Substitutions in a nanobody modelled against a colicin D immunity domain protein

The target was a colicin D immunity protein domain-containing protein from an unclassified Chloroflexota bacterium, and the sequence may represent one domain of it. The site was mostly helical, with aromatic W66, W70 and F74 among charged K63, D67, E73, E86 and D87, adjoined by the loop residues W88 and Y89.

Target: MRPDDPRFATFPRETGPAQLRWFILQTAKGVLSIQEFLADFRSLHEAIERAGAPEYASPQEAKAIWDVLWAVEFCSPDISKEENPEDWYIPEEVLTIVRRSAEKLER

Starting nanobody (VHH, 118 residues): QVQLVESGGGLVQAGGSLRLSCVVSGSILSTSNVGWYRQAPGKQRELVAAILSVGKLRYVDSVKGRFTISKDNAKKTVYLQMNSLKPEDTADYFCNLDDVDSDDVNVWGQGTQVTVSS

Folding the sequences together gives this model.
Amino acid sequence: MRPDDPRFATFPRETGPAQLRWFILQTAKGVLSIQEFLADFRSLHEAIERAGAPEYASPQEAKAIWDVLWAVEFCSPDISKEENPEDWYIPEEVLTIVRRSAEKLER
Amino acid sequence: QVQLVESGGGLVQAGGSLRLSCVVSGSILSTSNVGWYRQAPGKQRELVAAILSVGKLRYVDSVKGRFTISKDNAKKTVYLQMNSLKPEDTADYFCNLDDVDSDDVNVWGQGTQVTVSS
């Protein structure tokens, strides 16, 4: 959390899936860049799982968040350095998936 | 309902091999992302290997060259071939399925235990 960054004024204080939802929504809006998202999203999820089993608000929320987790797991910042570049998403493809999940989360 | 049932775990000596199976019922394997995760006691669950519906493959570095993920859409089964097993591979192994065409299908199996003795 970045208490001196005004973009984080609404970041949920309680450790849990609401923090993941917030990151997805702010990145879809362009408030956070995809690079900032990719830097922090996986480690945030790991911290939430370490704190206990996450309680998602619904199966649909869990699914929308897991779609993004799968995309992040398969993302490379530089596919030219990968042994099999076709096995990886580039950040722009992940952003498309983030925006799709954000739409599902707001329904 | 979608169900995943893992099998093929057991006790094996270091250097040995096991083949895990994950049988999927109630969902379409060909439109799904699937993966194997493992969890050792007192540790966080970690990805081992995954295959996306579009064919992208991912292995964690510690298993590259030793483990192979595959699927058979007709049998609705995902496999993990584990060769050159090490004591560090000892864990409970779970499969995960995420149906890309669904709004709510992301499911886990109950797990199968793999124990590798030295």
């Amino acid at each position: 959390m970045r208490p001196d960054d005004p973009r984080f004024a609404t970041f949920p204080r309680e450790t849990g899936p609401a923090q993941l939802r917030w990151f997805i929504l702010q990145t879809a809006k362009g408030v956070l860049s995809i690079q900032e998202f990719l830097a922090d999203f996986r480690s945030l999820h790991e911290a939430i799982e370490r704190a206990g089993a996450p309680e998602y608000a619904s199966p649909q929320e869990a699914k929308a968040i897991w779609d993004v987790l799968w995309a992040v797991e398969f993302c490379s910042p530089d596919i030219s350095k990968e042994e099999n570049p076709e096995d990886w998403y580039i950040p722009e493809e992940v952003l498309t998936i983030v925006r799709r999940s954000a739409e599902k989360l707001e329904r | 309902q979608v169900q995943l049932v893992e099998s093929g775990g057991g006790l094996v000596q270091a250097g040995g091999s096991l083949r895990l199976s994950c049988v999927v019922s109630g969902s379409i394997l060909s439109t799904s992302n699937v993966g194997w995760y493992r969890q050792a006691p007192g540790k966080q669950r970690e990805l081992v290997a995954a295959i996306l519906s579009v064919g992208k493959l991912r292995y964690v570095d510690s298993v590259k060259g030793r483990f192979t993920i595959s699927k058979d859409n007709a049998k609705k089964t995902v496999y993990l071939q584990m060769n050159s097993l090490k004591p560090e591979d000892t864990a409970d192994y779970f499969c995960n399925l995420d149906d890309v065409d669904s709004d709510d299908v992301n499911v886990w199996g109950q797990g199968t235990q793999v124990t590798v003795s030295s």

Numbering is sequential along each chain rather than following an antibody scheme. All structures and effects described here were computed, and none was measured experimentally. Every substitution was made in the binder, and each mutant was compared with the parent sequence, the best design up to that point.

(1) D98N, in CDR3, was predicted to be neutral and was not kept. D98 had formed a salt bridge with target K63 but lay near the like-charged D67. N98 hydrogen-bonded to both and still packed against K63 and W70. Relief of repulsion may have offset the lost bridge. Elsewhere, binder K56 lost contact with target W88, and binder R58 lost its salt bridge to E73.

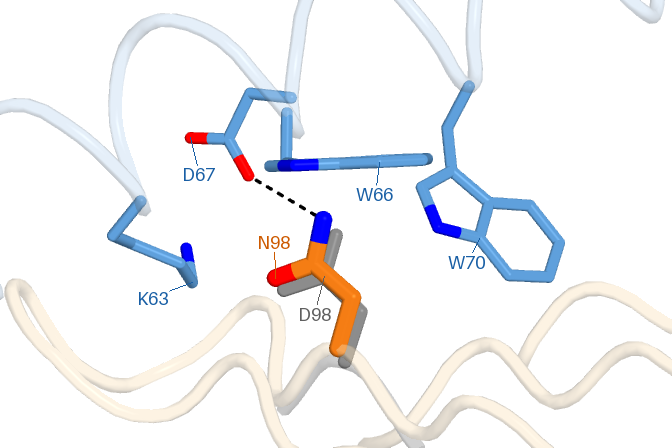
D98N with target K63, W66, D67 and W70, showing the old side chain in gray, the new one in orange and target residues in blue. Only one of the repeated predictions is pictured each time, with dashes for its possible hydrogen bonds; the description keeps to bonds found in a majority of the models.

(2) V34P, in CDR1, strongly underperformed in silico. V34 had only grazed target W70, and the mutant could not be placed reliably on the target. Proline restricts the backbone and lacks an amide hydrogen, so it may have disturbed the local fold.

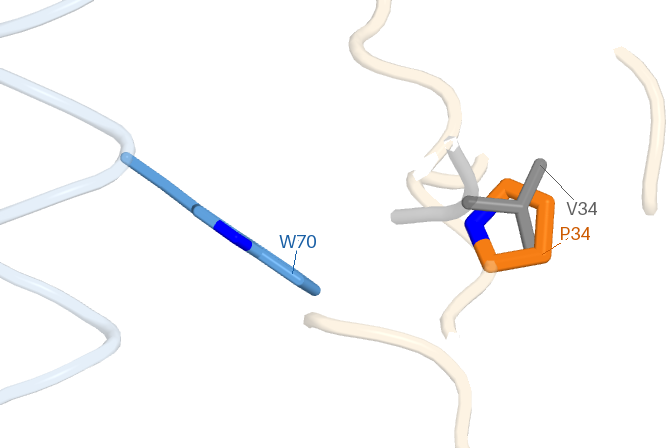
V34P beside target W70.

(3) With D103H, in CDR3, computed binding went down. D103 had formed salt bridges with target K104 and R107, whereas H103 merely brushed P59, Q60, K63 and R107. The cost probably came from removing a negative charge next to basic residues.

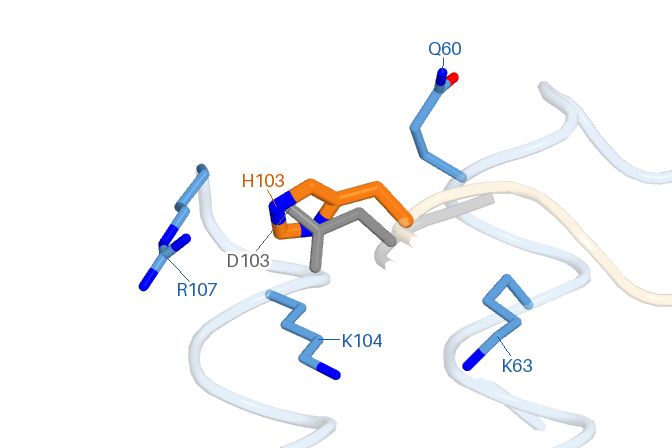
D103H with target Q60, K63, K104 and R107.

(4) N33H, in CDR1, was predicted to be beneficial, and the mutant became the parent sequence. Both side chains packed against target W70, but the imidazole ring may have met the indole more broadly than the amide did. The gain came despite the loss of binder K56's hydrogen bond to the W88 backbone and binder D103's salt bridge to target K104.

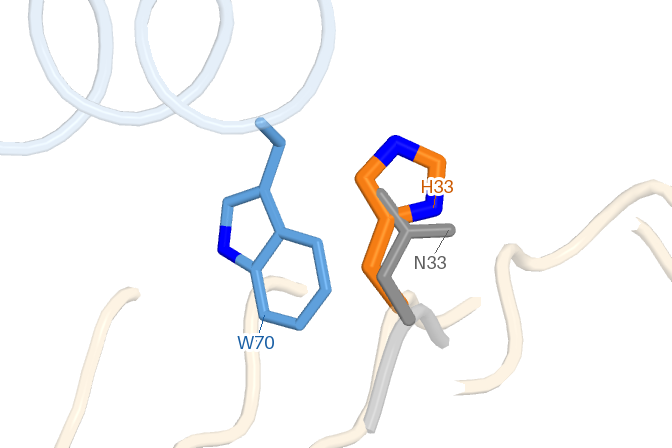
N33H beside target W70.

(5) The predicted effect of V34S was strongly negative. Serine, like valine, made only marginal contact with target W70, and binder D103 even regained its bridge to target K104. The contacts did not explain the decline.

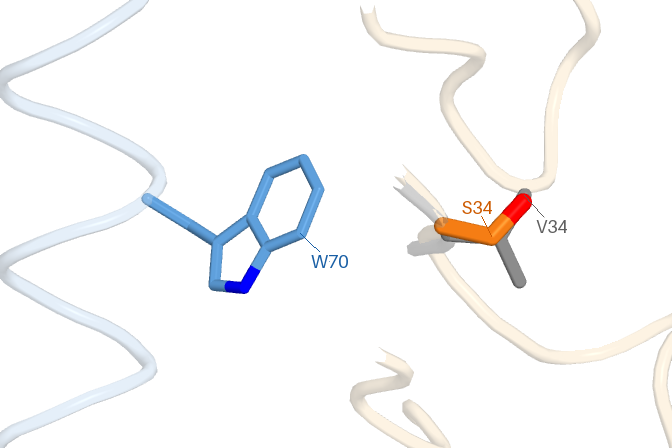
V34S beside target W70.

(6) K56Y, in CDR2, was predicted to be highly deleterious. K56 had lain against target F74, D87 and Y89 while hydrogen-bonding to the E86 backbone. The mutant had no dependable binding mode, suggesting that a rigid, neutral ring could not replace a flexible cation along this acidic edge.

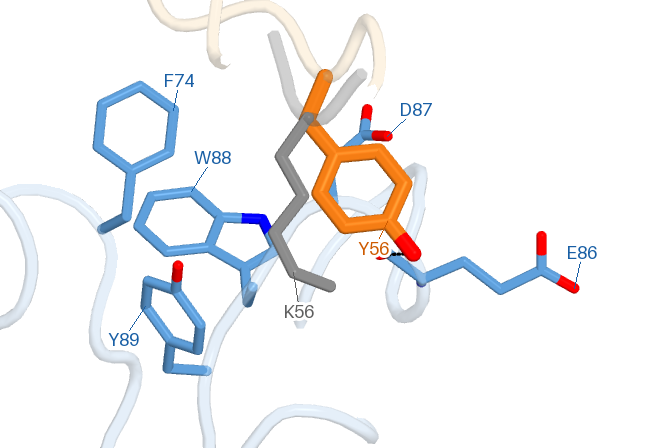
K56Y with target F74, E86, D87, W88 and Y89.

(7) Computed binding fell sharply with L52K, also in CDR2. L52 had rested against target W70, F74 and Y89, and the model could not settle on a complex for the mutant. A long, charged side chain was probably hard to accommodate among these rings.

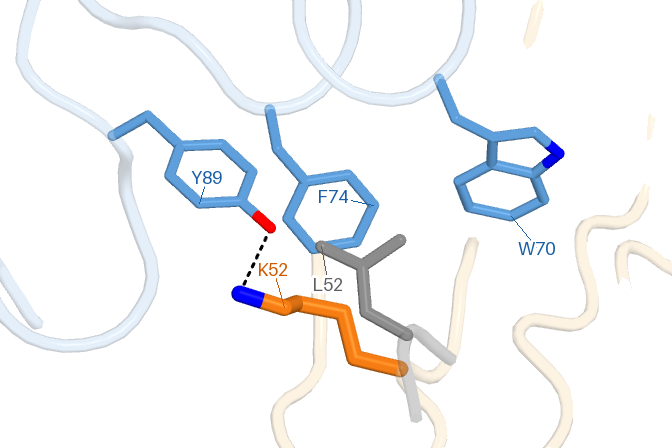
L52K with target W70, F74 and Y89.

(8) R58E, in CDR2, underperformed in silico by a wide margin. R58 had engaged target E73 through a salt bridge and a backbone hydrogen bond, and packed against F74 and W88. The mutant's placement was uncertain, but reversing the charge presumably turned attraction to E73 into repulsion.

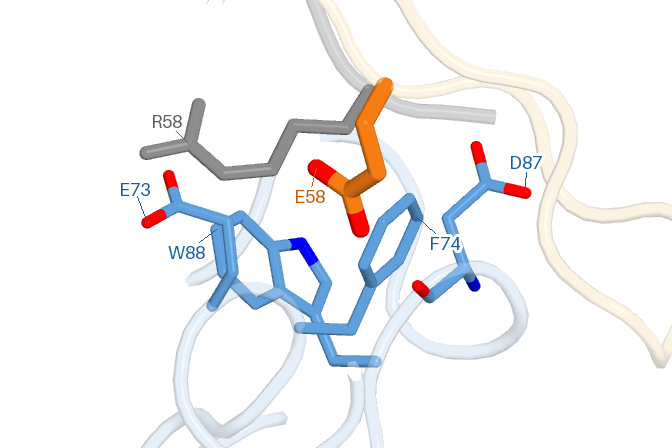
R58E, superimposed on the parent's pose, with target E73, F74, D87 and W88.

(9) L57A, in CDR2, had a large negative predicted effect. L57 had hydrogen-bonded to target D87 through its backbone, which alanine could in principle also do, yet no reliable complex emerged. The leucine side chain may have helped to position this segment.

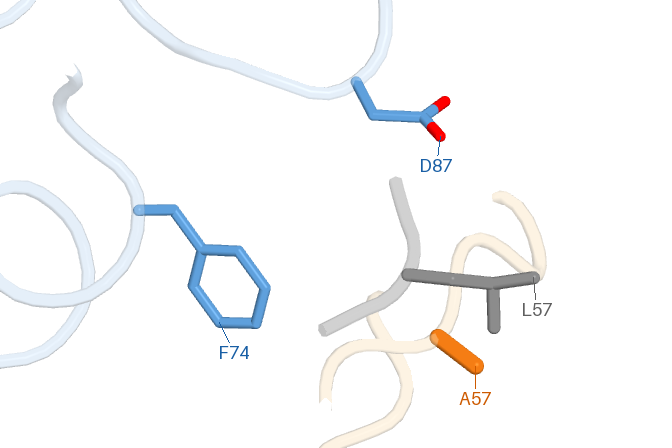
L57A with target F74 and D87.

(10) L57Q was predicted to be deleterious, though less severely. Q57 lost the backbone bond and only skimmed target F74 and D87. Binder K56 came away from F74 and Y89, and binder Q44 stopped packing against R50, although binder D103 recovered its bridge to target K104. These shifts were consistent with leucine supporting its neighbours.

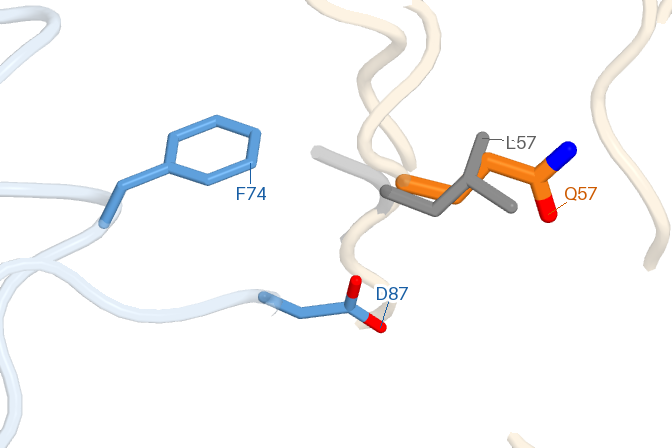
L57Q with target F74 and D87.

(11) L52N with D98Y outperformed the parent sequence in silico, and both substitutions were carried forward. N52 gave up leucine's packing against target W70, kept that against F74 and hydrogen-bonded to Y89. Y98 lost the salt bridge to target K63 but packed along K63, W66, D67 and W70, hydrogen-bonding to the D67 side chain and the K63 and D67 backbones. Tyrosine thus replaced a like-charge encounter with a hydrogen bond and added aromatic surface. Binder V105 also met target A62 and W66, while framework Q44 released E46 and R50. Neither substitution was tried alone, so their contributions could not be separated.

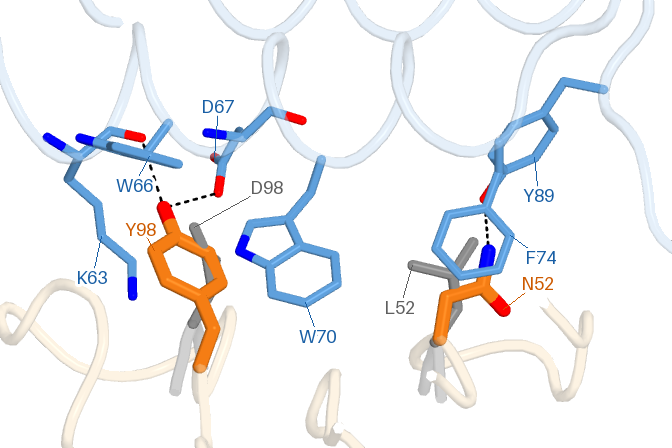
D98Y and L52N with target K63, W66, D67, W70, F74 and Y89.

(12) With Y98W, computed binding dropped steeply, and the mutant could not be positioned with confidence. Tryptophan is bulkier than tyrosine and has no hydroxyl, so it may have neither fitted against target K63, W66 and W70 nor preserved the bonding to D67.

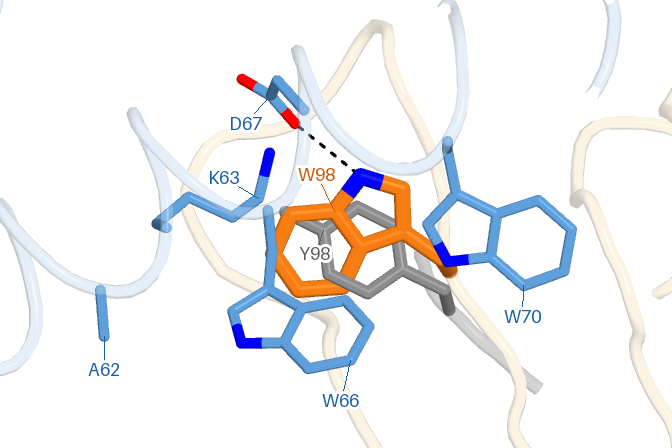
Y98W with target A62, K63, W66, D67 and W70.

(13) The combination of L57E and the CDR3 substitution D104A was predicted to be strongly deleterious. In the parent sequence, L57 had both packed against and backbone-bonded to target D87, and the backbone of binder D104 had bonded to target K63. The mutant gave no trustworthy complex. An acid beside D87 was a plausible cause, but D104A could also have contributed.

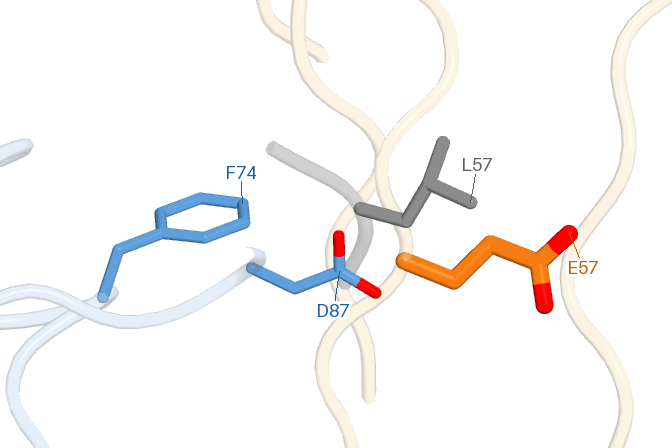
L57E with target F74 and D87.

(14) For N52D with R58G, the predicted effect was large and negative, and the binding mode was unresolved. Aspartate put a charge where N52 had met target F74 and Y89, while glycine removed the side chain that had engaged E73, F74 and W88. Either change could have been responsible.

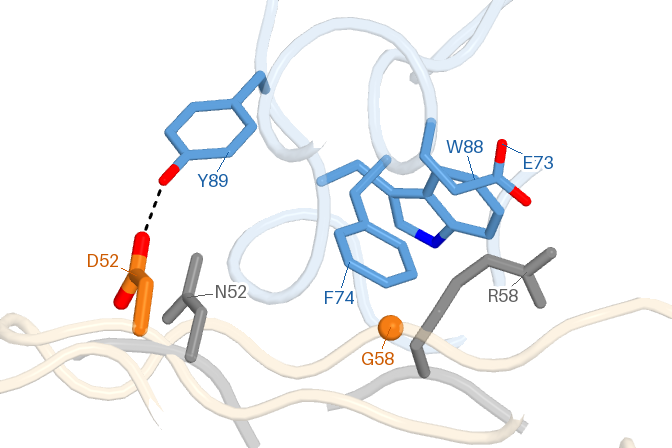
R58G and N52D with target E73, F74, W88 and Y89.

(15) K56W with Y98R fell far below the parent sequence in silico and yielded no convincing complex. Tryptophan replaced the lysine that had reached the backbone of target E86, echoing K56Y. Arginine removed the ring lying against target W66 and W70 and may have been repelled by K63. The separate effects remained unknown.

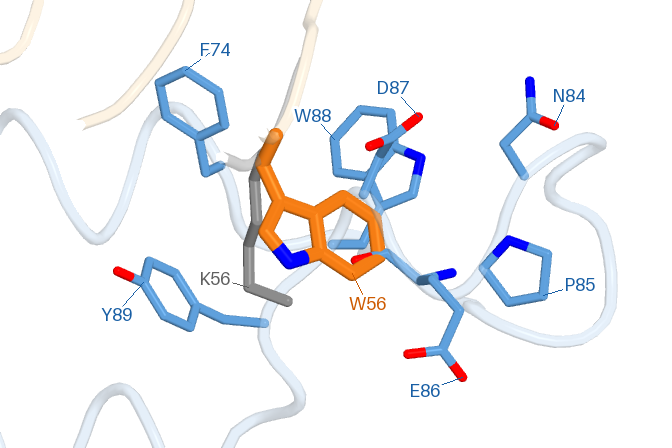
K56W, superimposed on the parent's pose, with target F74, E86, D87, W88 and Y89.

(16) With D101E, in CDR3, computed binding went up, and the mutant became the parent sequence. The substitution lengthened the side chain while keeping its charge. Neither residue contacted the target consistently, so the interface offered no explanation.

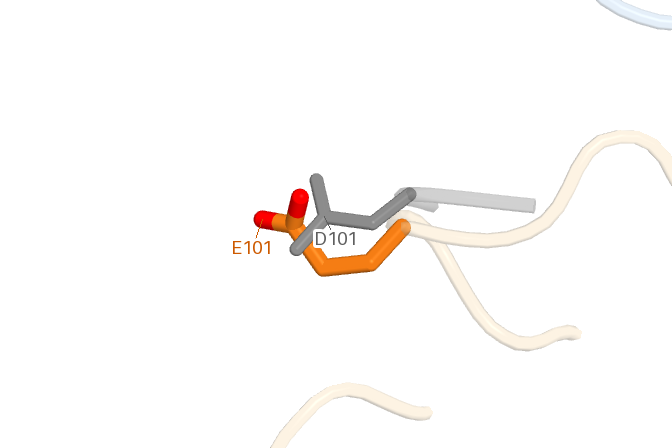
D101E, with no target residue near enough to be drawn.

(17) V34S with the CDR3 substitution V100T was predicted to be neutral, and the pair was not kept. Before and after, binder position 34 only brushed target W70, and position 100 only brushed K63. V34S alone had been very costly in an earlier parent sequence, so its effect apparently depended on V100T or the intervening substitutions.

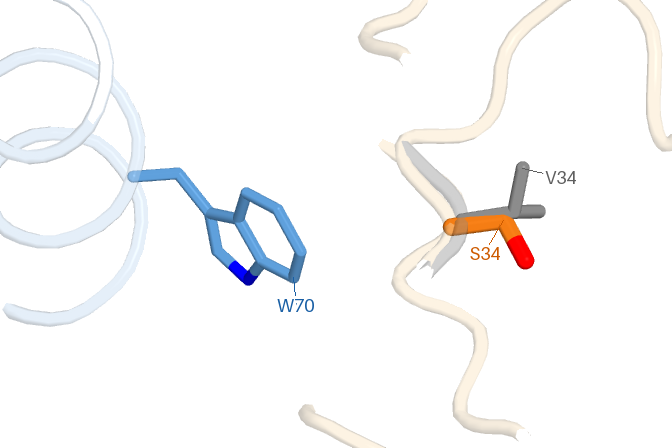
V34S beside target W70.

The best design was that of mutant 16, which carried N33H, L52N, D98Y and D101E. It far outperformed the starting nanobody in silico, and its interface was predicted with confidence.

Final design: QVQLVESGGGLVQAGGSLRLSCVVSGSILSTSHVGWYRQAPGKQRELVAAINSVGKLRYVDSVKGRFTISKDNAKKTVYLQMNSLKPEDTADYFCNLYDVESDDVNVWGQGTQVTVSS

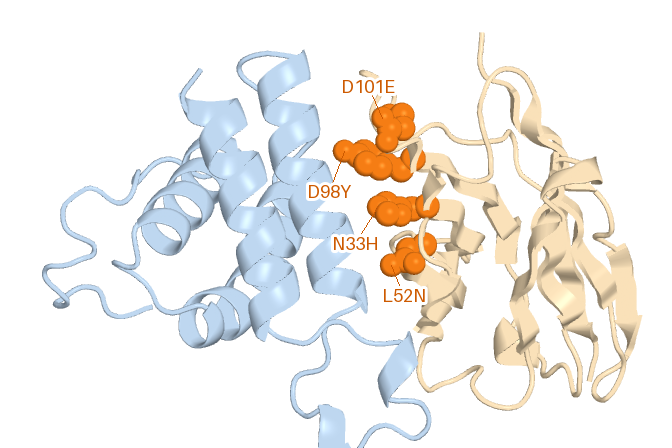
The final complex, with the target in pale blue, the binder in pale orange and side chains that differ from the start as orange spheres.

Overall, the predictions favored covering the target's aromatic residues while matching the charges around them. In CDR1, histidine was preferred to asparagine at position 33, against target W70. In CDR2, they favored an uncharged, medium-sized residue at 52 near target F74 and Y89, lysine at 56 reaching the E86 backbone, leucine at 57 beside D87, and arginine at 58 paired with E73. In CDR3, tyrosine at 98, introduced together with N52, combined packing on target W66 and W70 with hydrogen bonding to D67. The backbones of binder D99, S102 and D104 held target K63, and binder N106 met W66 and W70. Glutamate was favored at binder position 101 for no evident reason.

The predictions disfavored proline at binder position 34, lysine at 52, tyrosine at 56, alanine or glutamine at 57, glutamate at 58 and tryptophan at 98. Replacing the acid at 103 with histidine was unfavorable in the starting design, and serine at 34 was tolerated in only one of its two settings.